# Nanobody substitutions at the surface of catechol 2,3-dioxygenase

The target was a protein from Actinomycetes annotated as catechol 2,3-dioxygenase, and the sequence used may represent just one domain of it.

Target sequence: MKLHHVQISMPAGAEDEARRFYGDALGLREVQKPPSLVGRGGCWFRAYDGDVIVAEIHLGVDSPFRPANKAHPGLVCESLDELEAVAERIERGTYEVSWAERDTFEGYARFHARDGFGNRIEVMTPTE

The site combined the stretch from Gly93 to Ser98, the turn from Arg114 to Gly118, a loop running from Ser63 to Asn69, and a helix carrying Asp16, Glu17 and Arg20. The binder was a 112-residue nanobody, numbered sequentially along its chain and not by an antibody scheme.

Starting nanobody: EVQLVESGGGLVQAGGSLRLSCVASGIDISGHLMAWYRQPPGNERDWVATINKYGTRYADSVKGRFTVSRDNAKNTLYLQMNSLEPEDTATYYCWDAESQIWGQGTLVTVSS

All structures were predicted, and each effect on binding was judged by a model's score for the interface, with nothing measured in the lab. Each variant was built on, and compared with, the best design so far, called the current lead.

## CDR2 and the edge of CDR3

The first variant changed tyrosine 54 to valine and threonine 56 to glutamine, both in CDR2, and it ranked better than the start. Tyr54 had rested against the target's Thr94, Tyr95 and Glu96, and the smaller valine kept the first two. Gln56 grazed Thr94, where threonine had made no lasting contact.

Nearby, the binder's Lys53 settled against the target's Glu96. The binder's Arg57 traded a hydrogen bond to the Thr94 backbone for one to Tyr95, and came near the similarly charged Arg20. Removing the bulky ring may have let the loop sit more comfortably, though neither substitution was tested alone. Both were carried forward.

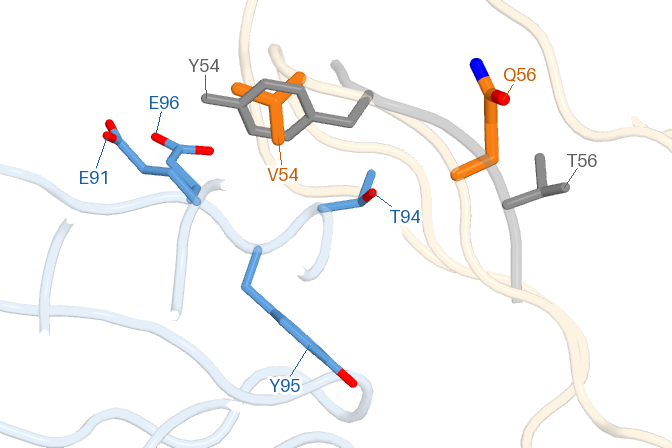
Tyrosine 54 to valine and threonine 56 to glutamine near the target's Glu91, Thr94, Tyr95 and Glu96, with old side chains in gray, new ones in orange and target residues in blue. Only one of the repeated predictions is pictured each time, with dashes for its possible hydrogen bonds; a bond that most other predictions lack is treated as absent in the text.

Changing asparagine 52 to tryptophan in CDR2, together with glutamate 98 to lysine in CDR3, made the nanobody far less likely to bind, by the model. No reliable binding pose emerged. Asn52 had hydrogen bonded to the target's Thr94 backbone and lain against Glu96, whereas the binder's Glu98 had no regular partner. A large indole in place of a small amide was a plausible cause, but the charge reversal could have contributed.

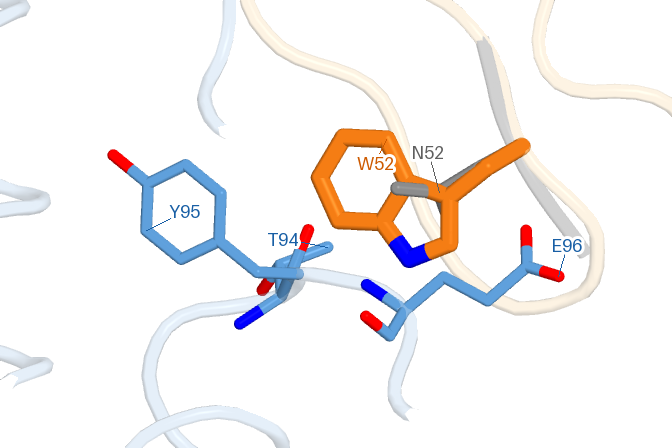
Asparagine 52 to tryptophan, overlaid on the earlier design's pose, with the target's Thr94, Tyr95 and Glu96.

With glutamine 100 to asparagine in CDR3, predicted affinity was essentially unchanged. Both amides leaned on the target's Asn69, so that contact apparently tolerated a side chain one methylene shorter. The current lead kept glutamine.

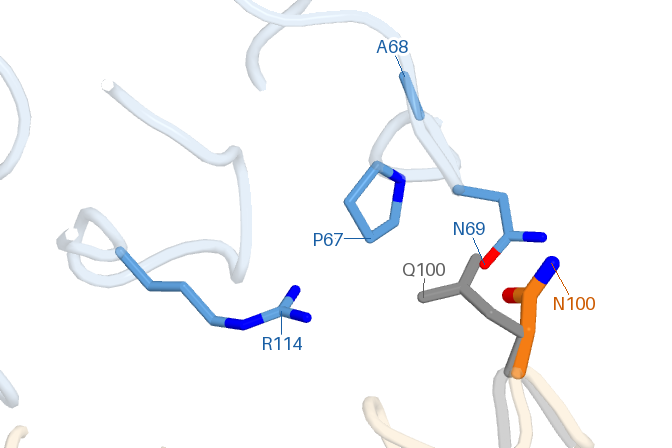
Glutamine 100 to asparagine beside the target's Pro67, Ala68, Asn69 and Arg114.

Back in CDR2, valine 54 to serine scored below the current lead. Residue 54 still touched the target's Thr94 and gained a backbone hydrogen bond to it, but lost Tyr95. The binder's Asn52 and Lys53 both left Glu96, and its Asp60 lost a salt bridge to Arg20. Valine's branched, nonpolar side chain may have steadied the loop in a way serine could not.

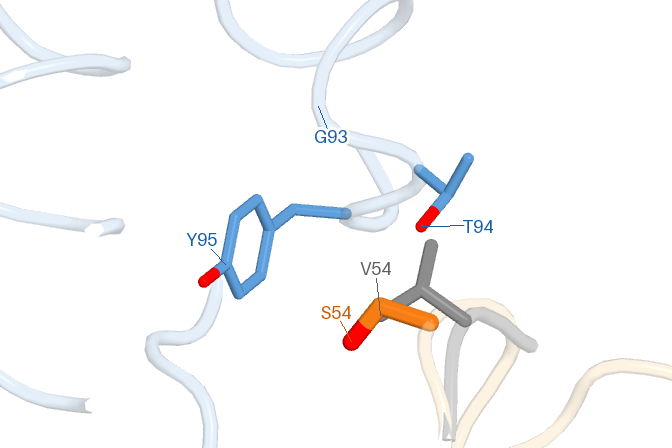
Valine 54 to serine, with the old binder overlaid on the new pose, near the target's Gly93, Thr94 and Tyr95.

## CDR1 and the contacts around Gly118 and Pro67

A double substitution in CDR1, glycine 31 to lysine and leucine 33 to lysine, ranked far worse, and the model could not place the nanobody with confidence. Gly31 had only brushed the target's Glu96, while Leu33 had sat against Arg114 and Gly118. Lysine at 33 would have brought a positive charge up to Arg114 and weakened a nonpolar contact. That seemed the likelier problem, although the two lysines were not separated.

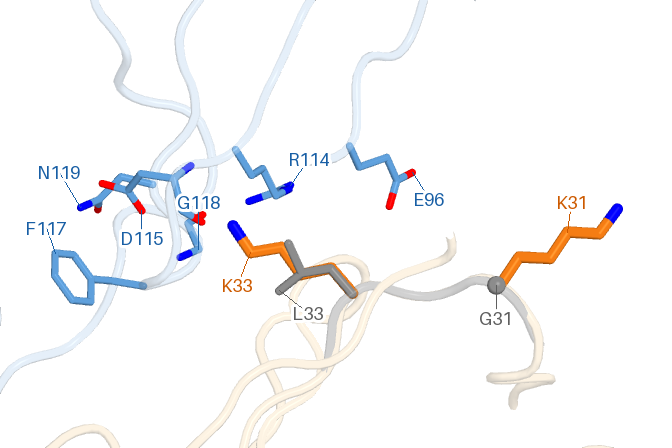
Glycine 31 to lysine and leucine 33 to lysine, overlaid on the earlier pose, with the target's Glu96, Arg114, Asp115, Phe117, Gly118 and Asn119.

Valine 54 to phenylalanine, paired with tryptophan 95 to lysine in CDR3, was far inferior by the score and again gave no trustworthy pose. Val54 had contacted the target's Thr94 and Tyr95, and the binder's Trp95 had covered Pro67 and Gly118. Proline and glycine offer surfaces that suit a flat ring much better than a flexible, charged chain. Since the starting design had accommodated an aromatic residue at 54, suspicion fell mainly on the loss of tryptophan.

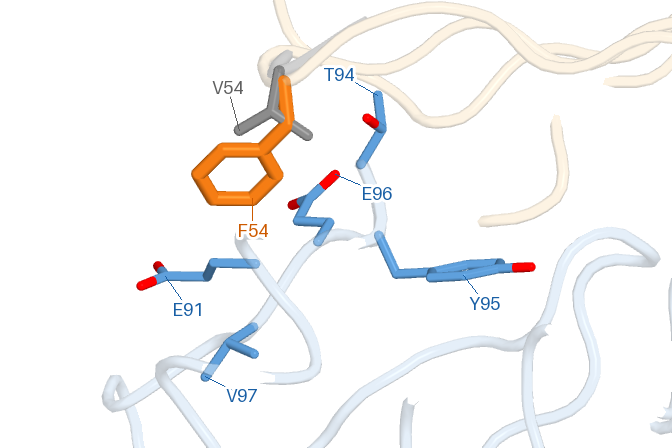
Valine 54 to phenylalanine, overlaid on the earlier pose, near the target's Glu91, Thr94, Tyr95, Glu96 and Val97.

Glutamine 100 to histidine increased predicted affinity. Histidine kept the contact with the target's Asn69 and added a hydrogen bond to the Pro67 backbone, while the binder's Val54 slipped off Tyr95. The rigid imidazole may have fitted this loop better than either amide. Its hydrogen bond did not persist in later models, however, so that bond was an uncertain explanation. His100 joined the current lead.

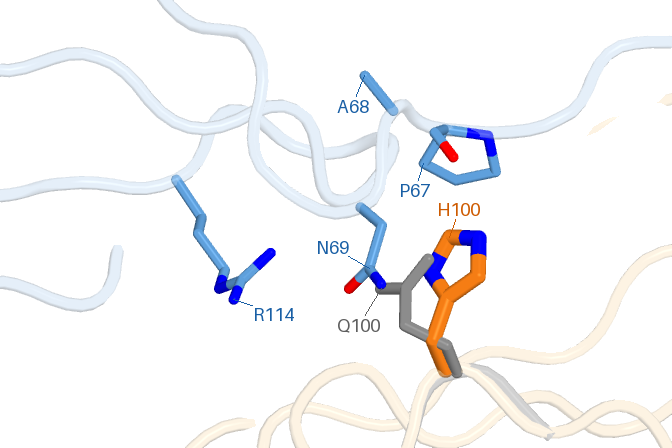
Glutamine 100 to histidine beside the target's Pro67, Ala68, Asn69 and Arg114.

## The face toward Thr94 and Glu96

Valine 54 to serine was tried again, now with His100 present, and it ranked far worse. Both side chains touched the target's Thr94, and the binder's Arg57 even gained a hydrogen bond to that residue. The contacts did not account for the size of the drop, but serine had now lost to valine in two backgrounds.

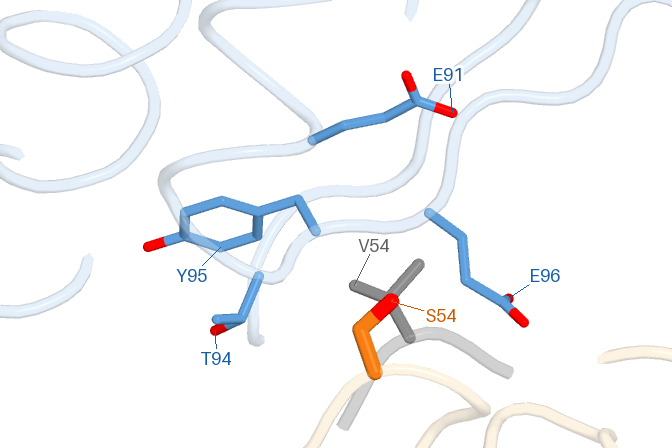
Valine 54 to serine near the target's Glu91, Thr94, Tyr95 and Glu96.

The variant carrying glutamine 56 to glycine was less likely to bind, by the model. The light touch on the target's Thr94 disappeared, while the binder's Arg57 picked up a hydrogen bond there. So small a contact was unlikely to be the whole story, and glycine's extra backbone freedom may have loosened CDR2.

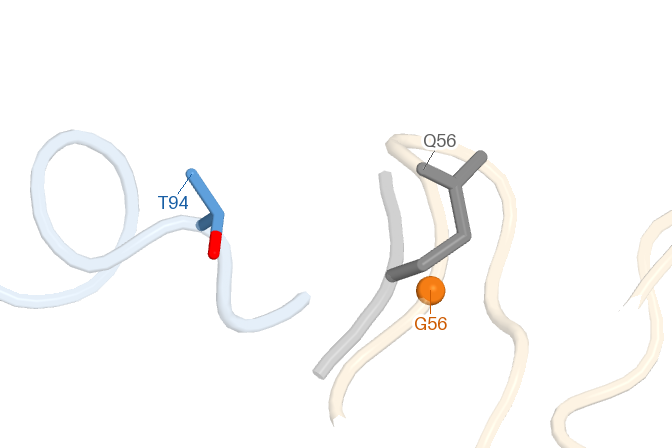
Glutamine 56 to glycine beside the target's Thr94.

In CDR1, glycine 31 to isoleucine decreased predicted affinity. Isoleucine skimmed the target's Glu96 just as glycine had, so the added bulk bought no useful packing. The binder's Glu98 also ended up close to Glu96, and repulsion between the two carboxylates could have contributed.

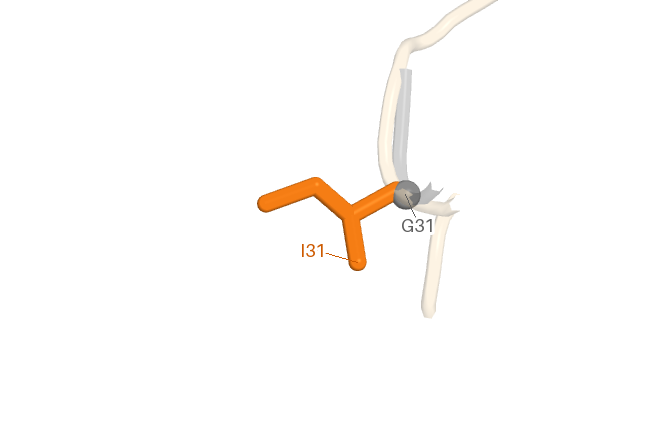
Glycine 31 to isoleucine, with no target residue near enough to be drawn.

Asparagine 52 to tyrosine, made on its own, scored far below the current lead and left no convincing pose. Asparagine had supplied a hydrogen bond to the target's Thr94 backbone and a contact with Glu96. Both aromatic replacements at this position had now ended the same way, suggesting a tight space suited to a short polar side chain.

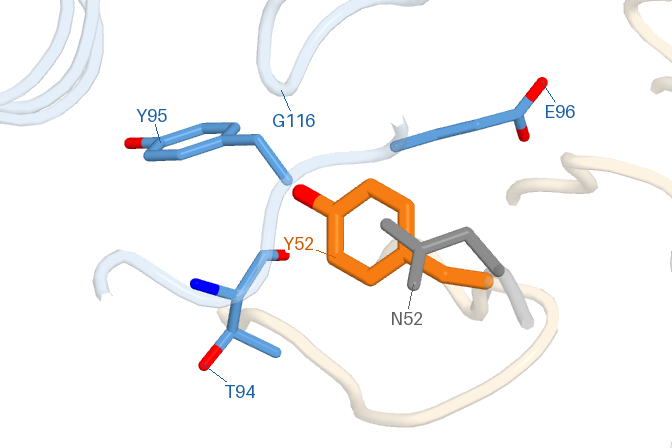
Asparagine 52 to tyrosine, overlaid on the earlier pose, with the target's Thr94, Tyr95, Glu96 and Gly116.

## The Arg114 turn and neighboring CDR2 contacts

Changing leucine 33 to phenylalanine in CDR1 gave a variant far superior by the score. In the current lead, leucine had reached only the target's Arg114, whereas phenylalanine contacted Glu96, Arg114, Phe117 and Gly118. The ring appeared to fill the space between two segments of the site. A flat aromatic face is also well suited to lying against an arginine or an exposed glycine backbone. Phe33 was carried forward.

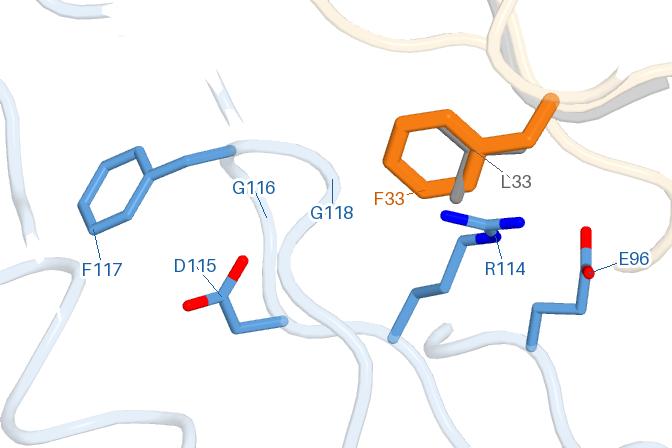
Leucine 33 to phenylalanine among the target's Glu96 and Arg114 through Gly118.

Phenylalanine 33 to tyrosine added only a hydroxyl, and predicted affinity fell sharply. Tyrosine stayed against the target's Arg114 and Gly118 and formed hydrogen bonds to the backbone of Asp115, Gly116 and Gly118, but it lost Glu96 and Phe117. Accommodating the hydroxyl may have displaced the ring. A buried polar group must also shed its water, so new hydrogen bonds need not bring a net gain.

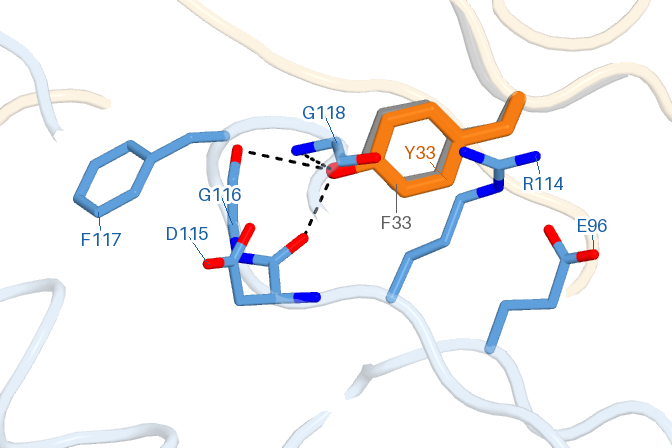
Phenylalanine 33 to tyrosine among the target's Glu96 and Arg114 through Gly118.

In CDR2, glutamine 56 to histidine ranked about level with the current lead. Each side chain made only glancing contact with the target's Thr94, consistent with a peripheral position that accepted either polar residue. Glutamine stayed.

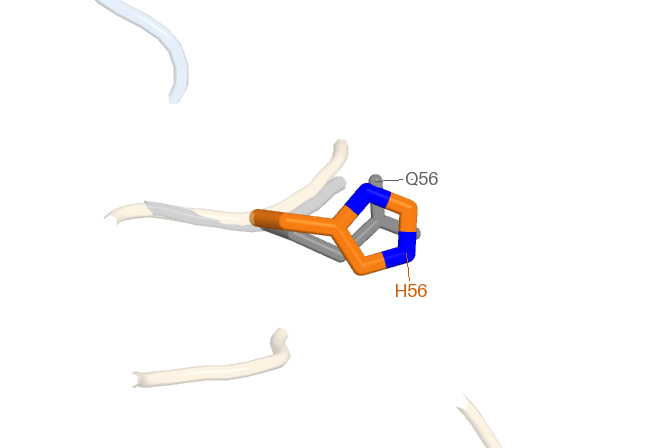
Glutamine 56 to histidine, with no target residue within drawing range.

Combining phenylalanine 33 to tyrosine with arginine 57 to valine made binding far less likely, by the model. Tyr33 again hydrogen bonded to the backbone of the target's turn and lost Glu96, though this time it kept Phe117. Arg57 had formed a salt bridge with Glu17, hydrogen bonded to Tyr95 and the Gly93 backbone, and lain along Tyr95. Valine merely touched Glu17, and the binder's Trp102 also lost Pro67.

The substitution at 57 removed a like-charge approach to Arg20, but gave up a whole polar network to do so. Because Tyr33 alone had already caused a large drop, the cost of losing the arginine could not be isolated.

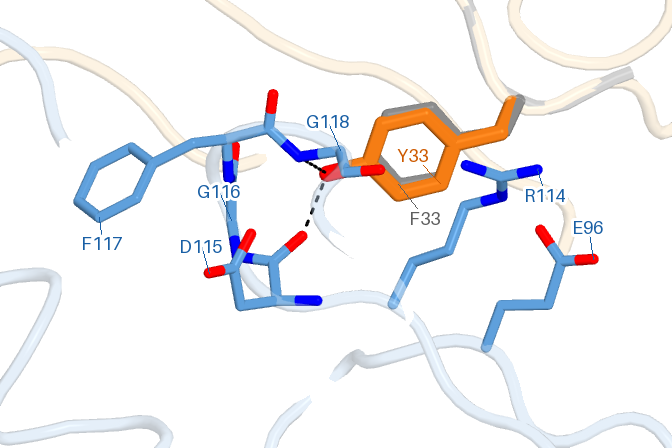
Phenylalanine 33 to tyrosine, from the double variant, with the target's Glu96 and Arg114 through Gly118.

Phenylalanine 33 to glutamine, together with histidine 100 to glutamine, scored far below the current lead. Gln33 kept the target's Arg114 and hydrogen bonded to the Asp115 backbone, but gave up Glu96, Phe117 and Gly118. Residue 100 touched Asn69 either way. Elsewhere, the binder's Trp47 lost its packing against Gly116, Asn52 left Glu96, and Trp102 left Pro67. Both substitutions removed residues that had earlier improved the score, so both probably contributed.

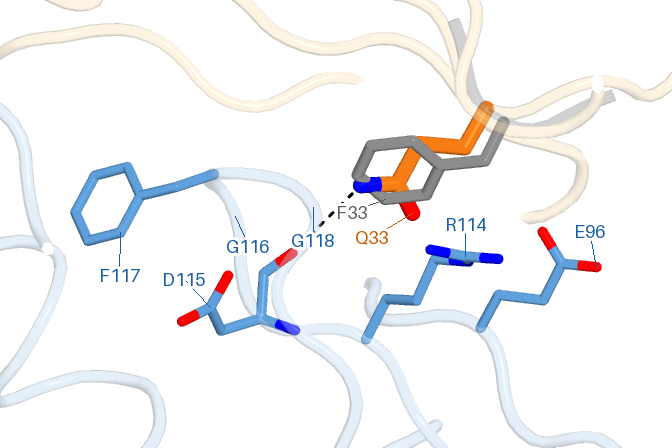
Phenylalanine 33 to glutamine among the target's Glu96 and Arg114 through Gly118.

## The whole interface

The best design overall carried four substitutions: leucine 33 to phenylalanine, tyrosine 54 to valine, threonine 56 to glutamine and glutamine 100 to histidine. It ranked far better than the start, and its interface was predicted with confidence.

Final nanobody: EVQLVESGGGLVQAGGSLRLSCVASGIDISGHFMAWYRQPPGNERDWVATINKVGQRYADSVKGRFTVSRDNAKNTLYLQMNSLEPEDTATYYCWDAESHIWGQGTLVTVSS

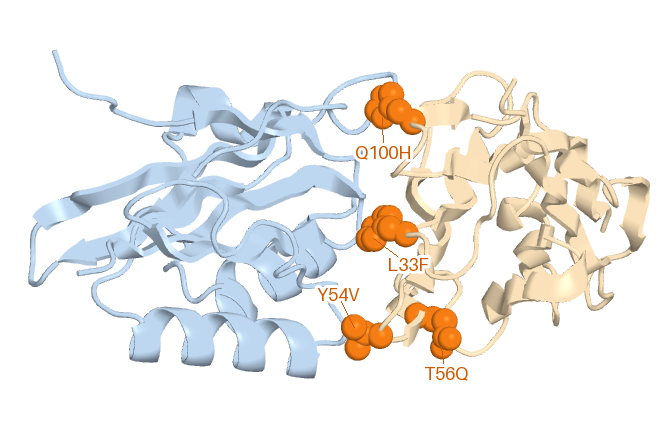
The whole final complex, with the target in pale blue, the binder in pale orange and side chains that differ from the start as orange spheres.

Above all, the predictions favored a nonpolar aromatic ring at binder position 33, spanning the target's Glu96, Arg114, Phe117 and Gly118. In CDR2 they favored a small amide at 52 to meet the Thr94 backbone, compact valine at 54, and glutamine or histidine at 56. Histidine was preferred at 100, beside Asn69.

The modelled interface also rested on the binder's Arg57, which linked Glu17 to Gly93 and Tyr95, and on its Trp95, which covered Pro67 and Gly118. Both were replaced only in double variants, so the case for keeping them was less direct. The binder's Tyr37, Trp47, Thr50 and Trp102 were never varied, but together they held the target's Gly116, Phe117 and the loop around Arg66.

The predictions argued against polar or charged groups at 33, large rings at 52, serine at 54, glycine at 56 and added bulk at 31. On this surface they generally favored close, well-fitted packing over additional hydrogen bonds.